Replacements in a nanobody against a DUF2384 domain-containing protein

The target is a DUF2384 domain-containing protein from Mesorhizobium sp., possibly one domain of it.

Target sequence: MHVAAPDARQGAGQPTIPVELEAFFAVAEKWHLSTEEQITLLGSPGRSTFFKWKKEGGTPPPDTRERVSHMLGIWKSLRILFTQDERGEAWVRAKNRYFDGASALDVMLEGMSGIIRVRRYLDAQRGA

Starting nanobody sequence: QVQLQESGGGLVQAGGSLRLSCAASGNIDMILLMGWYRQAPGKEREFVASITLFLKTRYADSVKGRFTISRDNAKNTVYLQMNSLKPEDTAVYYCAVKTLDEGVSGDSQPYWGQGTQVTVSS

Backbone model:
């Protein structure tokens, strides 16, 4: 049974950041992503739009929401595969033979297909 | 597909404490947000507290400093520690979560529990 839940409200009436974006920014911090890397992963919004999303929230377009979903799936897979969080975080930037010497992050920065490719690689490593 | 089971409600005197729990079960991929809402008779349901997957918390002004939300990600369980309870805290408390479905583009899915009664006597 689904019932639409209202977004959480703060007492000052400020809009809240959509929970999906908030999770993206939290993972971005853990992976030490630069502003430019974050912008690229979100589908290259303008910089003013990116900072508005980060500070005040907003309604990202469907492509951006799909990118965030896949990136969070990647983060979850790394948490399953690596018992030490820092090893999974480091894996994202490590050169990887499966990606022809590129890092997973390099592949993800190529676009949606790269993000999905990394997600599927990690799903396979979990031994479905 | 996600079931929520609240517990811990009851009758308590003003100034007392209660601890609510809500366990999520079912076909869960990832719970991005867990929270508590409450509804007093004749009033609209109102936000109480929420906590994200990364443990960032938010509170309604009316409970700030008295209530503490926490979650155990391994158990998919959220808790609400309610201290210094007042008669105006009397309500049915509802657990709510938002999950991320990895097979669905972009949107989280909201789920609600059936509620647990908290009654604070003067």
């Amino acid at each position: 049974m689904h019932v639409a839940a209202p977004d959480a409200r703060q007492g000052a009436g400020q809009p809240t950041i959509p929970v999906e974006l908030e999770a993206f920014f939290a993972v971005a911090e853990k992976w030490h992503l630069s502003t430019e890397e974050q912008i690229t992963l979100l589908g290259s919004p303008g910089r003013s739009t990116f900072f508005k999303w980060k500070k005040e929230g907003g309604t990202p377009p469907p492509d951006t929401r799909e990118r965030v979903s896949h990136m969070l799936g990647i983060w979850k897979s790394l948490r399953i595969l690596f018992t030490q969080d820092e090893r999974g975080e480091a894996w994202v930037r490590a050169k990887n033979r499966y990606f022809d010497g590129a890092s997973a992050l390099d592949v993800m920065l190529e676009g949606m297909s790269g993000i999905i490719r990394v997600r599927r690689y990690l799903d396979a490593q979990r031994g479905a | 597909q996600v079931q929520l089971q609240e517990s811990g409600g009851g009758l308590v005197q003003a100034g007392g404490s209660l601890r609510l729990s809500c366990a999520a079960s079912g076909n869960i991929d990832m719970i991005l947000l867990m929270g508590w809402y409450r509804q007093a008779p004749g009033k609209e349901r109102e936000f109480v507290a929420s906590i994200t997957l990364f443990l960032k918390t938010r509170y309604a002004d009316s409970v700030k400093g008295r209530f503490t939300i926490s979650r155990d990600n391994a158990k998919n369980t959220v808790y609400l520690q309610m201290n210094s309870l007042k008669p105006e805290d009397t309500a049915v408390y509802y657990c709510a979560v938002k999950t991320l479905d990895e097979g669905v583009s972009g949107d989280s899915q909201p789920y609600w529990g059936q509620g647990t009664q908290v009654t604070v006597s003067s």

All structures and outcomes below were computed, with binding judged by a model's own confidence in the interface, and nothing was measured.

The first candidate carried L32D + L33E + R58Q + K98M. In the starting nanobody, Leu32 in CDR1 packed on Val19 and Glu20 of the target, and Leu33 lightly met Val19. Arg58 in CDR2 had no steady contact, and Lys98 in CDR3 only brushed target Asp7 and Val19. Computed binding went down sharply, and the start remained the current lead. The nanobody settled in a different pose, with Asp32 in a salt bridge with target Arg97 and Gln58 and Met98 without steady contacts. Putting acids where leucines had met an apolar residue probably disfavored the original pose, though the four replacements cannot be separated.

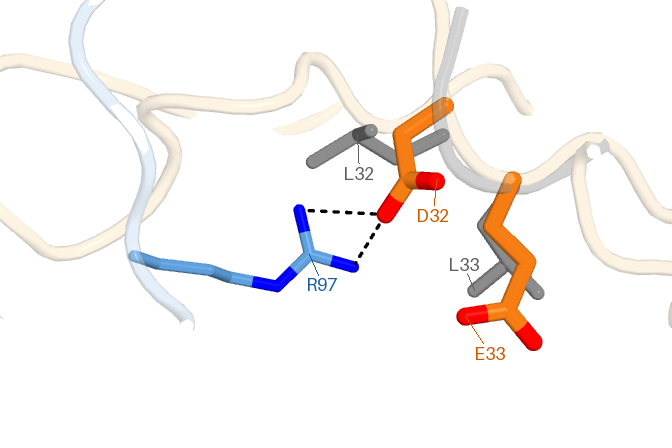
L32D and L33E in close-up, old side chains gray and new ones orange, with target Arg97 in blue and the old binder laid onto the new pose. Each close-up shows one of several predicted models, with close polar atoms joined by dashes; a bond that most other predictions lack is treated as absent in the text.

The second candidate tested T52K alone. Thr52, in CDR2, sat at the edge of contact with target Glu22. The predicted effect was strongly negative, and the replacement was dropped. The model gave no reliable pose, so there are no new contacts to read. Lysine could in principle attract Glu22, so charge does not account for the drop; its greater bulk may.

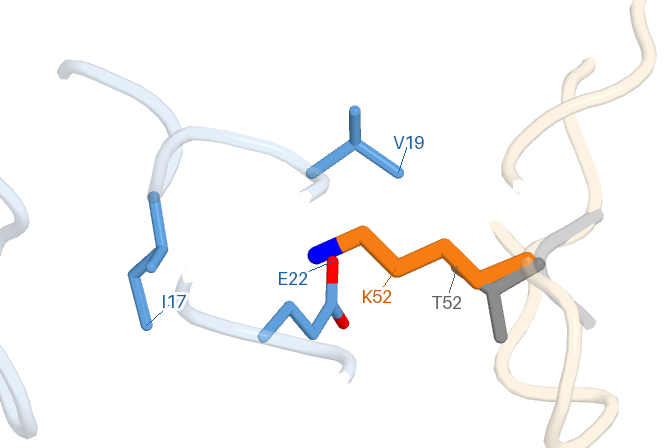
T52K laid onto the earlier design's pose, with target Ile17, Val19 and Glu22.

The third candidate was another single replacement, D101L, in CDR3. Asp101 had made only marginal contact with target Ser69. Computed binding went up, and D101L was carried into the current lead. Leu101 itself gained no steady contact, but the pose shifted: Asp29 added a salt bridge with target Arg119, Leu32 reached Leu72 and Lys98 packed on Val19, while Glu102 lost its salt bridge with Arg119. Any benefit therefore seems indirect, and the contacts do not show how it arose.

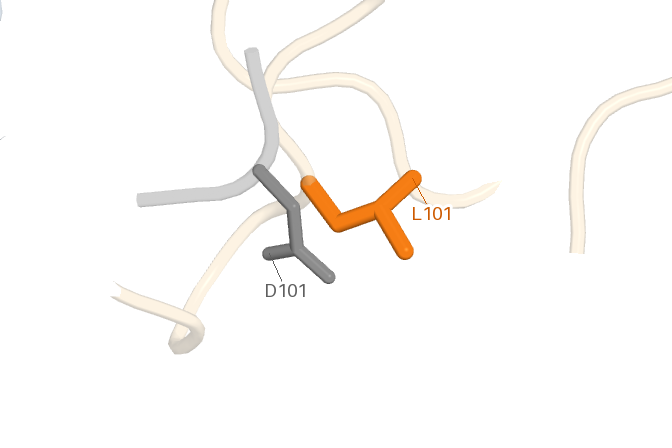
D101L in close-up, with no target residue near enough to be drawn.

Next came L53S, in CDR2. Leu53 packed on target Trp75. Computed binding went down by a wide margin, and Leu53 was kept. Again no trustworthy pose emerged. Serine is small and polar, so it probably could not replace leucine's apolar contact with the tryptophan.

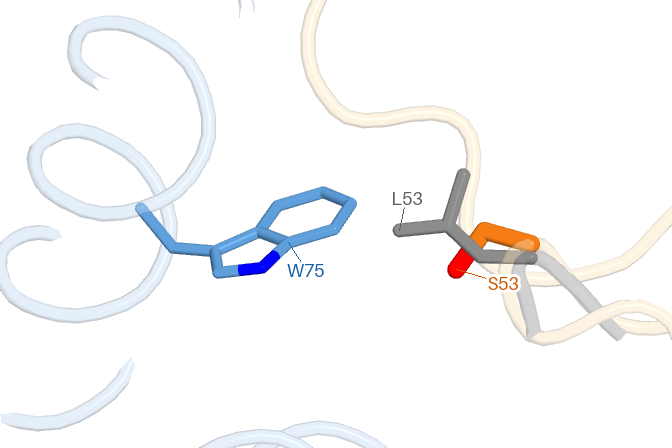
L53S laid onto the earlier design's pose, with target Trp75.

The fifth candidate combined M30V + E102R + D107E + P110Y. Met30 in CDR1 packed on target Leu72 and Lys76, and Glu102 lightly touched Lys76. Asp107 held a salt bridge with target Arg65 but lay close to the like-charged Glu20, and Pro110 packed on Ala5. The predicted effect was positive, and all four replacements joined the current lead. Val30 kept both of its predecessor's contacts, and Glu107 kept the salt bridge with Arg65. Arg102 came near target Arg126, a like charge, and Tyr110 had no steady contact. Elsewhere, Lys98 formed a salt bridge with Glu20 and Leu100 packed on Ser69, while Asp29 lost its salt bridge with Lys76, Leu32 its packing on Leu72 and Ser105 its hydrogen bond to Glu66. The new pairing of Lys98 with Glu20 may have helped, but no single replacement can be credited.

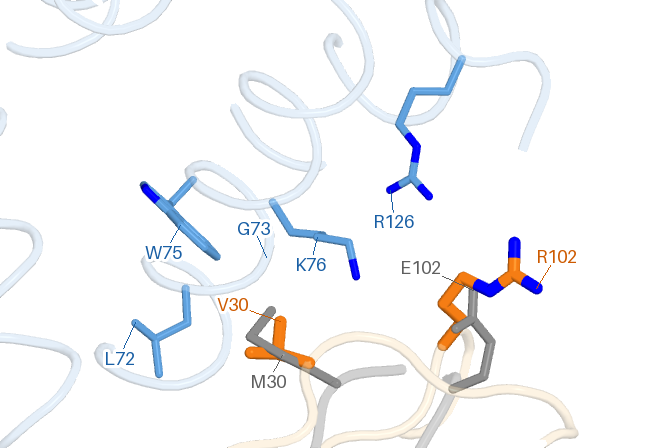
M30V and E102R in close-up, with target Leu72, Gly73, Trp75, Lys76 and Arg126.

The sixth candidate brought K56M + L100H + E107Q + S108K. Lys56 lightly touched target Glu22, Leu100 packed on Ser69 and Leu72, Glu107 held its salt bridge with Arg65, and Ser108 hydrogen-bonded to Glu20. Computed binding dropped heavily, and the current lead stood. Met56 packed on Glu22, but His100 kept only Ser69 and Gln107 had no steady contact. Lys108 formed a salt bridge with Glu20 while lying near Arg65, a like charge. Loss of the negative charge at position 107, which had paired with Arg65, is a likely contributor within this group.

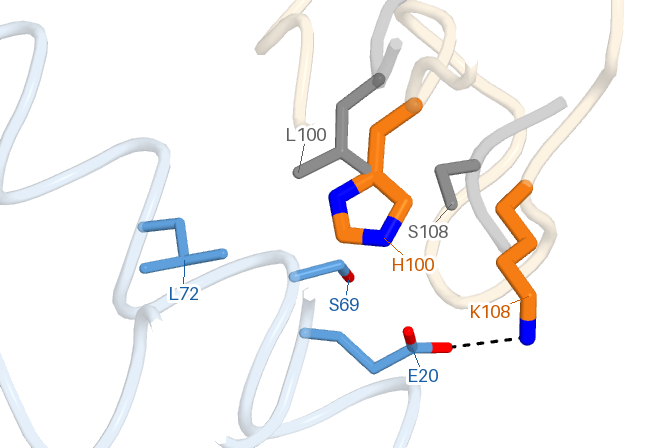
L100H and S108K in close-up, with target Glu20, Ser69 and Leu72.

The seventh candidate was R58N alone. Arg58 touched target Gln10 only lightly. Computed binding was essentially unchanged, and arginine stayed in the current lead. Asn58 made the same slight contact, while Lys56 now packed on Glu22. With so little at stake at position 58 in this pose, a neutral result is unsurprising.

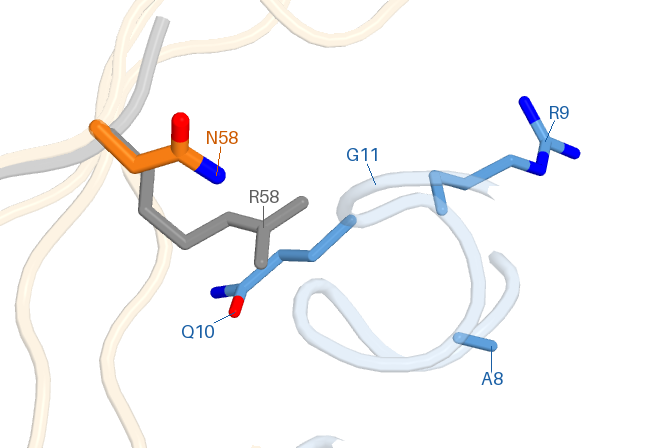
R58N in close-up, with target Ala8, Arg9, Gln10 and Gly11.

The eighth candidate paired L100Y + V104Y, both in CDR3. Leu100 packed on target Ser69 and Leu72, while Val104 had no steady contact. Computed binding went up, and both tyrosines entered the current lead. Tyr100 packed on the same two residues, and Tyr104 still touched nothing steadily. The backbone of Gly106 gained a hydrogen bond to Ser69, and Trp112 lost its packing on Val3. Tyrosine's aromatic ring can keep apolar contact much as leucine does, but the separate contributions are unresolved.

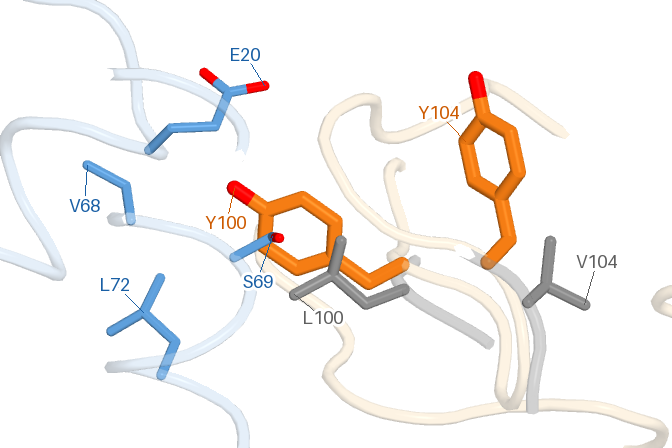
L100Y and V104Y in close-up, with target Glu20, Val68, Ser69 and Leu72.

The ninth candidate joined D29S + V30I in CDR1. Asp29 made a backbone hydrogen bond to target Lys76 and a salt bridge with Arg119; Val30 packed on Lys76. The predicted effect was neutral, and neither replacement was adopted. Ser29 only grazed Lys76 and Arg119, while Ile30 packed on both Leu72 and Lys76. Trp112 regained Val3, and Gly106 lost its hydrogen bond to Ser69. The larger apolar side chain at position 30 may have offset the lost charge at 29.

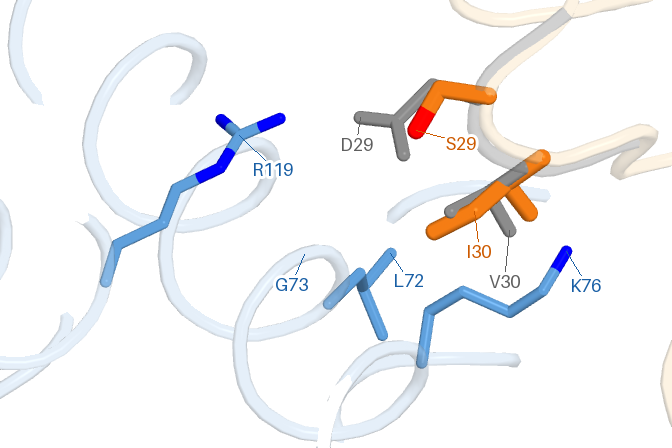
V30I and D29S in close-up, with target Leu72, Gly73, Lys76 and Arg119.

The tenth candidate held S50D + F54D + K98V + S105L. Ser50 was marginal to target Ala8, whereas Phe54 packed on Ala23, Ala26, Val27, Lys30 and Trp75. Lys98 had its salt bridge with Glu20, and Ser105 packed on Glu66. Computed binding went down, and the current lead was retained. Asp50 had no steady contact, and Asp54 kept only slight ones with Ala26, Lys30 and Trp75. Val98 packed on Val19 and Leu105 on His70. Tyr100 moved from Leu72 to Glu20, Trp112 packed on Met1, and Glu107 no longer packed on Arg65. Swapping a large aromatic ring for a small charged group in a mostly apolar site is a plausible cause, though not an isolated one.

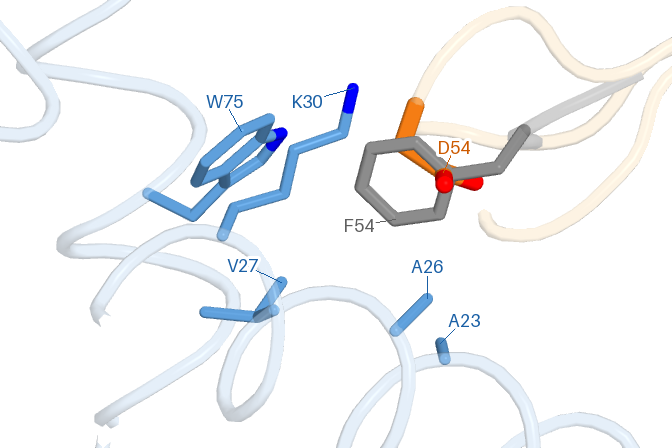
F54D in close-up, with target Ala23, Ala26, Val27, Lys30 and Trp75.

The eleventh candidate was T99A, in CDR3, where Thr99 had no steady target contact. Computed binding held level, and threonine was kept. Ala99 also touched nothing steadily, which fits the flat result, although Tyr100 lost its packing on Leu72.

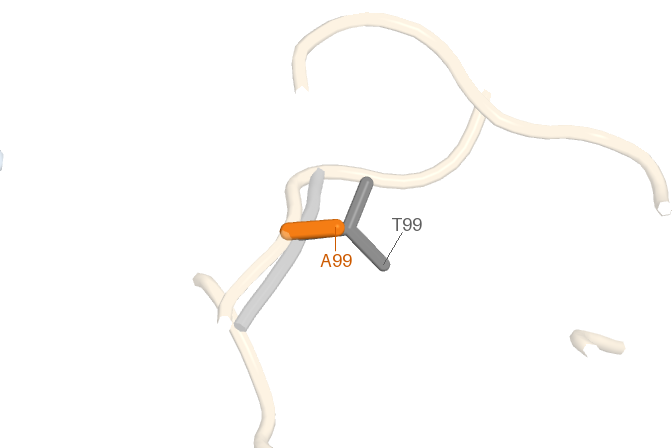
T99A in close-up, with no target residue near enough to be drawn.

The twelfth candidate combined L32Q + T52V + F54I + G106D. Leu32 packed on target Val19 and Glu20, Thr52 lightly touched Val19 and Glu22, Phe54 filled its five-residue site, and Gly106 made its backbone hydrogen bond to Ser69. The predicted effect was strongly negative, and nothing was carried forward. Gln32 kept both contacts, Val52 packed on Glu22 and Ala23, Ile54 was left with Trp75 and Arg79, and Asp106 packed on Glu66. The pose shifted: Leu53 and Leu55 gained packing on the helices, while Val30, Tyr100 and Glu107 lost some of theirs. Isoleucine, smaller than phenylalanine and not aromatic, may have filled the site less well.

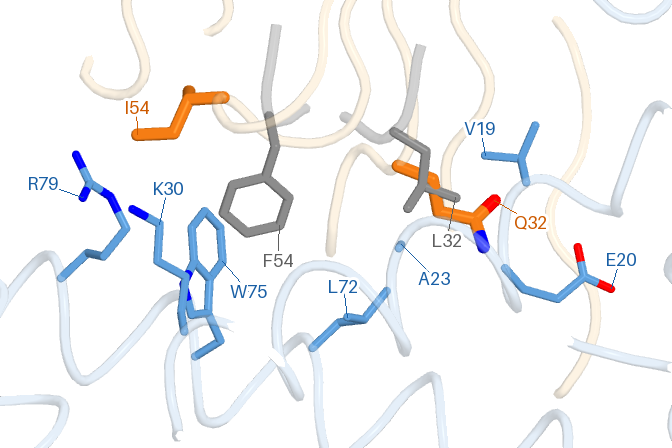
F54I and L32Q in close-up, with target Val19, Glu20, Ala23, Lys30, Leu72, Trp75 and Arg79.

The thirteenth candidate was D29E + S105H. Asp29 made its backbone hydrogen bond to target Lys76 and its salt bridge with Arg119, and Ser105 packed on Glu66. Computed binding barely moved, and the current lead was left as it was. Glu29 kept both interactions and added a salt bridge with Arg126, while His105 packed on His70 instead. Preserving the negative charge at position 29 fits the neutral outcome.

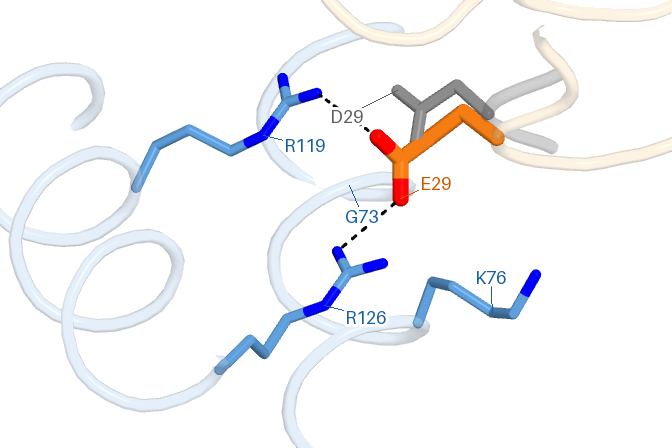
D29E in close-up, with target Gly73, Lys76, Arg119 and Arg126.

The fourteenth candidate carried D29G + Y100R. Asp29 had the interactions just described, and Tyr100 packed on target Ser69 and Leu72. Computed binding fell steeply, and both replacements were rejected. Gly29 only skimmed Lys76. Arg100 hydrogen-bonded to and packed on Ser69, but lost Leu72 and came near Arg119. Val30 gained Leu72 and Trp112 gained Val3, while the hydrogen bonds of Gly106 to Ser69 and Ser108 to Glu20 disappeared. Repulsion between Arg100 and Arg119 may have contributed.

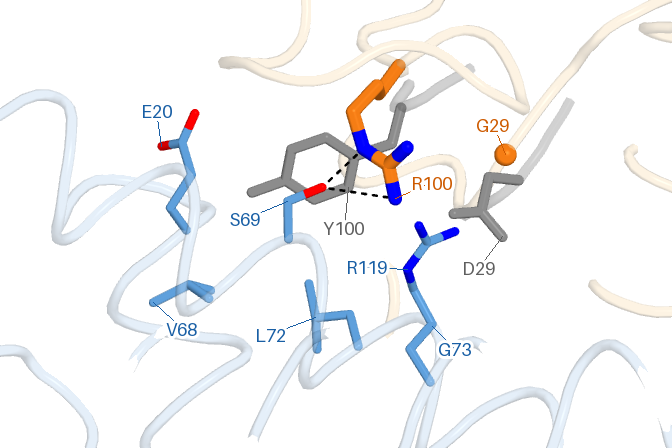
Y100R and D29G in close-up, with target Glu20, Val68, Ser69, Leu72, Gly73 and Arg119.

The fifteenth candidate brought together T52G + R58Y + Y100G + Y110R. Thr52 was marginal to target Val19 and Glu22. Arg58, in this lead, packed on Arg9 and hydrogen-bonded to its backbone despite the like charge; Tyr100 packed on Ser69 and Leu72, and Tyr110 on Ala4. The predicted effect was heavily negative, and the lead did not change. Gly52 and Arg110 had no steady contacts, and Gly100 only brushed Ser69. Tyr58 moved to Gly13, Gln14 and Pro15 and hydrogen-bonded to Glu22. The pose shifted, with Leu101 and Lys98 gaining contacts but Gly106 and Glu107 losing some. Glycine at position 100 has no side chain to replace the tyrosine's packing, a likely part of the loss.

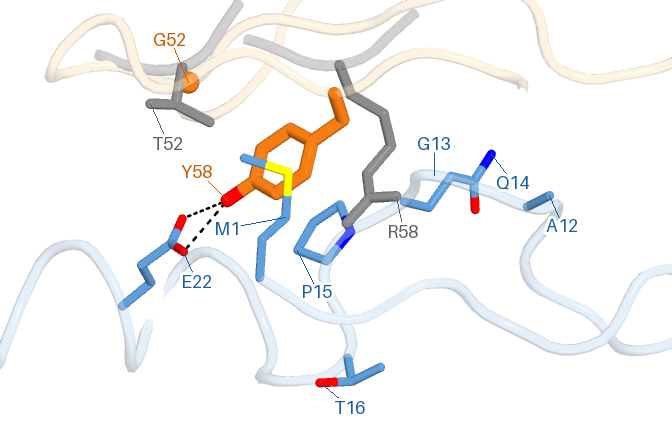
R58Y and T52G in close-up, with target Met1, Ala12, Gly13, Gln14, Pro15, Thr16 and Glu22.

The best design overall was the eighth candidate, which carries M30V + L100Y + D101L + E102R + V104Y + D107E + P110Y relative to the start; its computed binding was far higher than the starting nanobody's.

Best design sequence: QVQLQESGGGLVQAGGSLRLSCAASGNIDVILLMGWYRQAPGKEREFVASITLFLKTRYADSVKGRFTISRDNAKNTVYLQMNSLKPEDTAVYYCAVKTYLRGYSGESQYYWGQGTQVTVSS

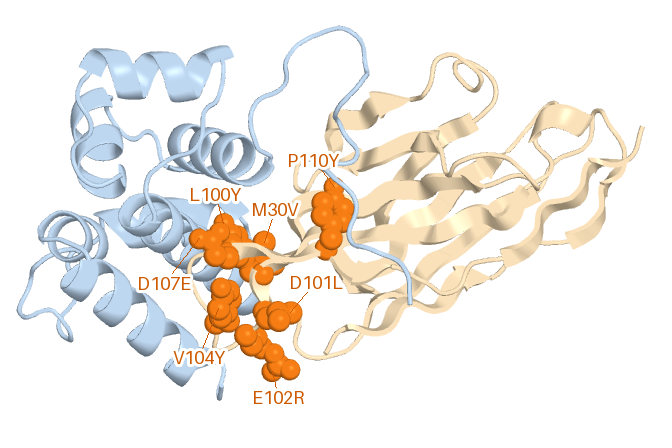
The whole final complex, with the target pale blue, the binder pale orange and the side chains that differ from the start shown as orange spheres.

For this target, the predictions favor an apolar CDR2 set against the helices. Leucine at 53, facing target Trp75, has the clearest support, because L53S was tested alone. Phenylalanine at 54 suits the site around Ala23, Ala26, Val27, Lys30 and Trp75; aspartate and isoleucine both accompanied losses, but in groups. Position 52 favors threonine: lysine alone was strongly unfavorable, and valine and glycine appeared in groups that fell.

In CDR1, leucine at 32 is favored over aspartate or glutamine, with the same caution about groups, and a medium-sized apolar residue suits position 30. An acid at 29 can pair with Arg119, but serine was tolerated alongside V30I, so the charge does not look essential.

In CDR3, tyrosine at 100 suits Ser69 and Leu72, while histidine, arginine and glycine there all came with large predicted losses in combination. An acid at 107 pairs with Arg65, and its neutral replacement belonged to a group that fell. Leucine at 101 was favored over aspartate on its own, without a contact to explain it. The main things to avoid are polar or charged side chains in the apolar CDR2 contacts, extra bulk at 52, and positive charge at 100 near Arg119.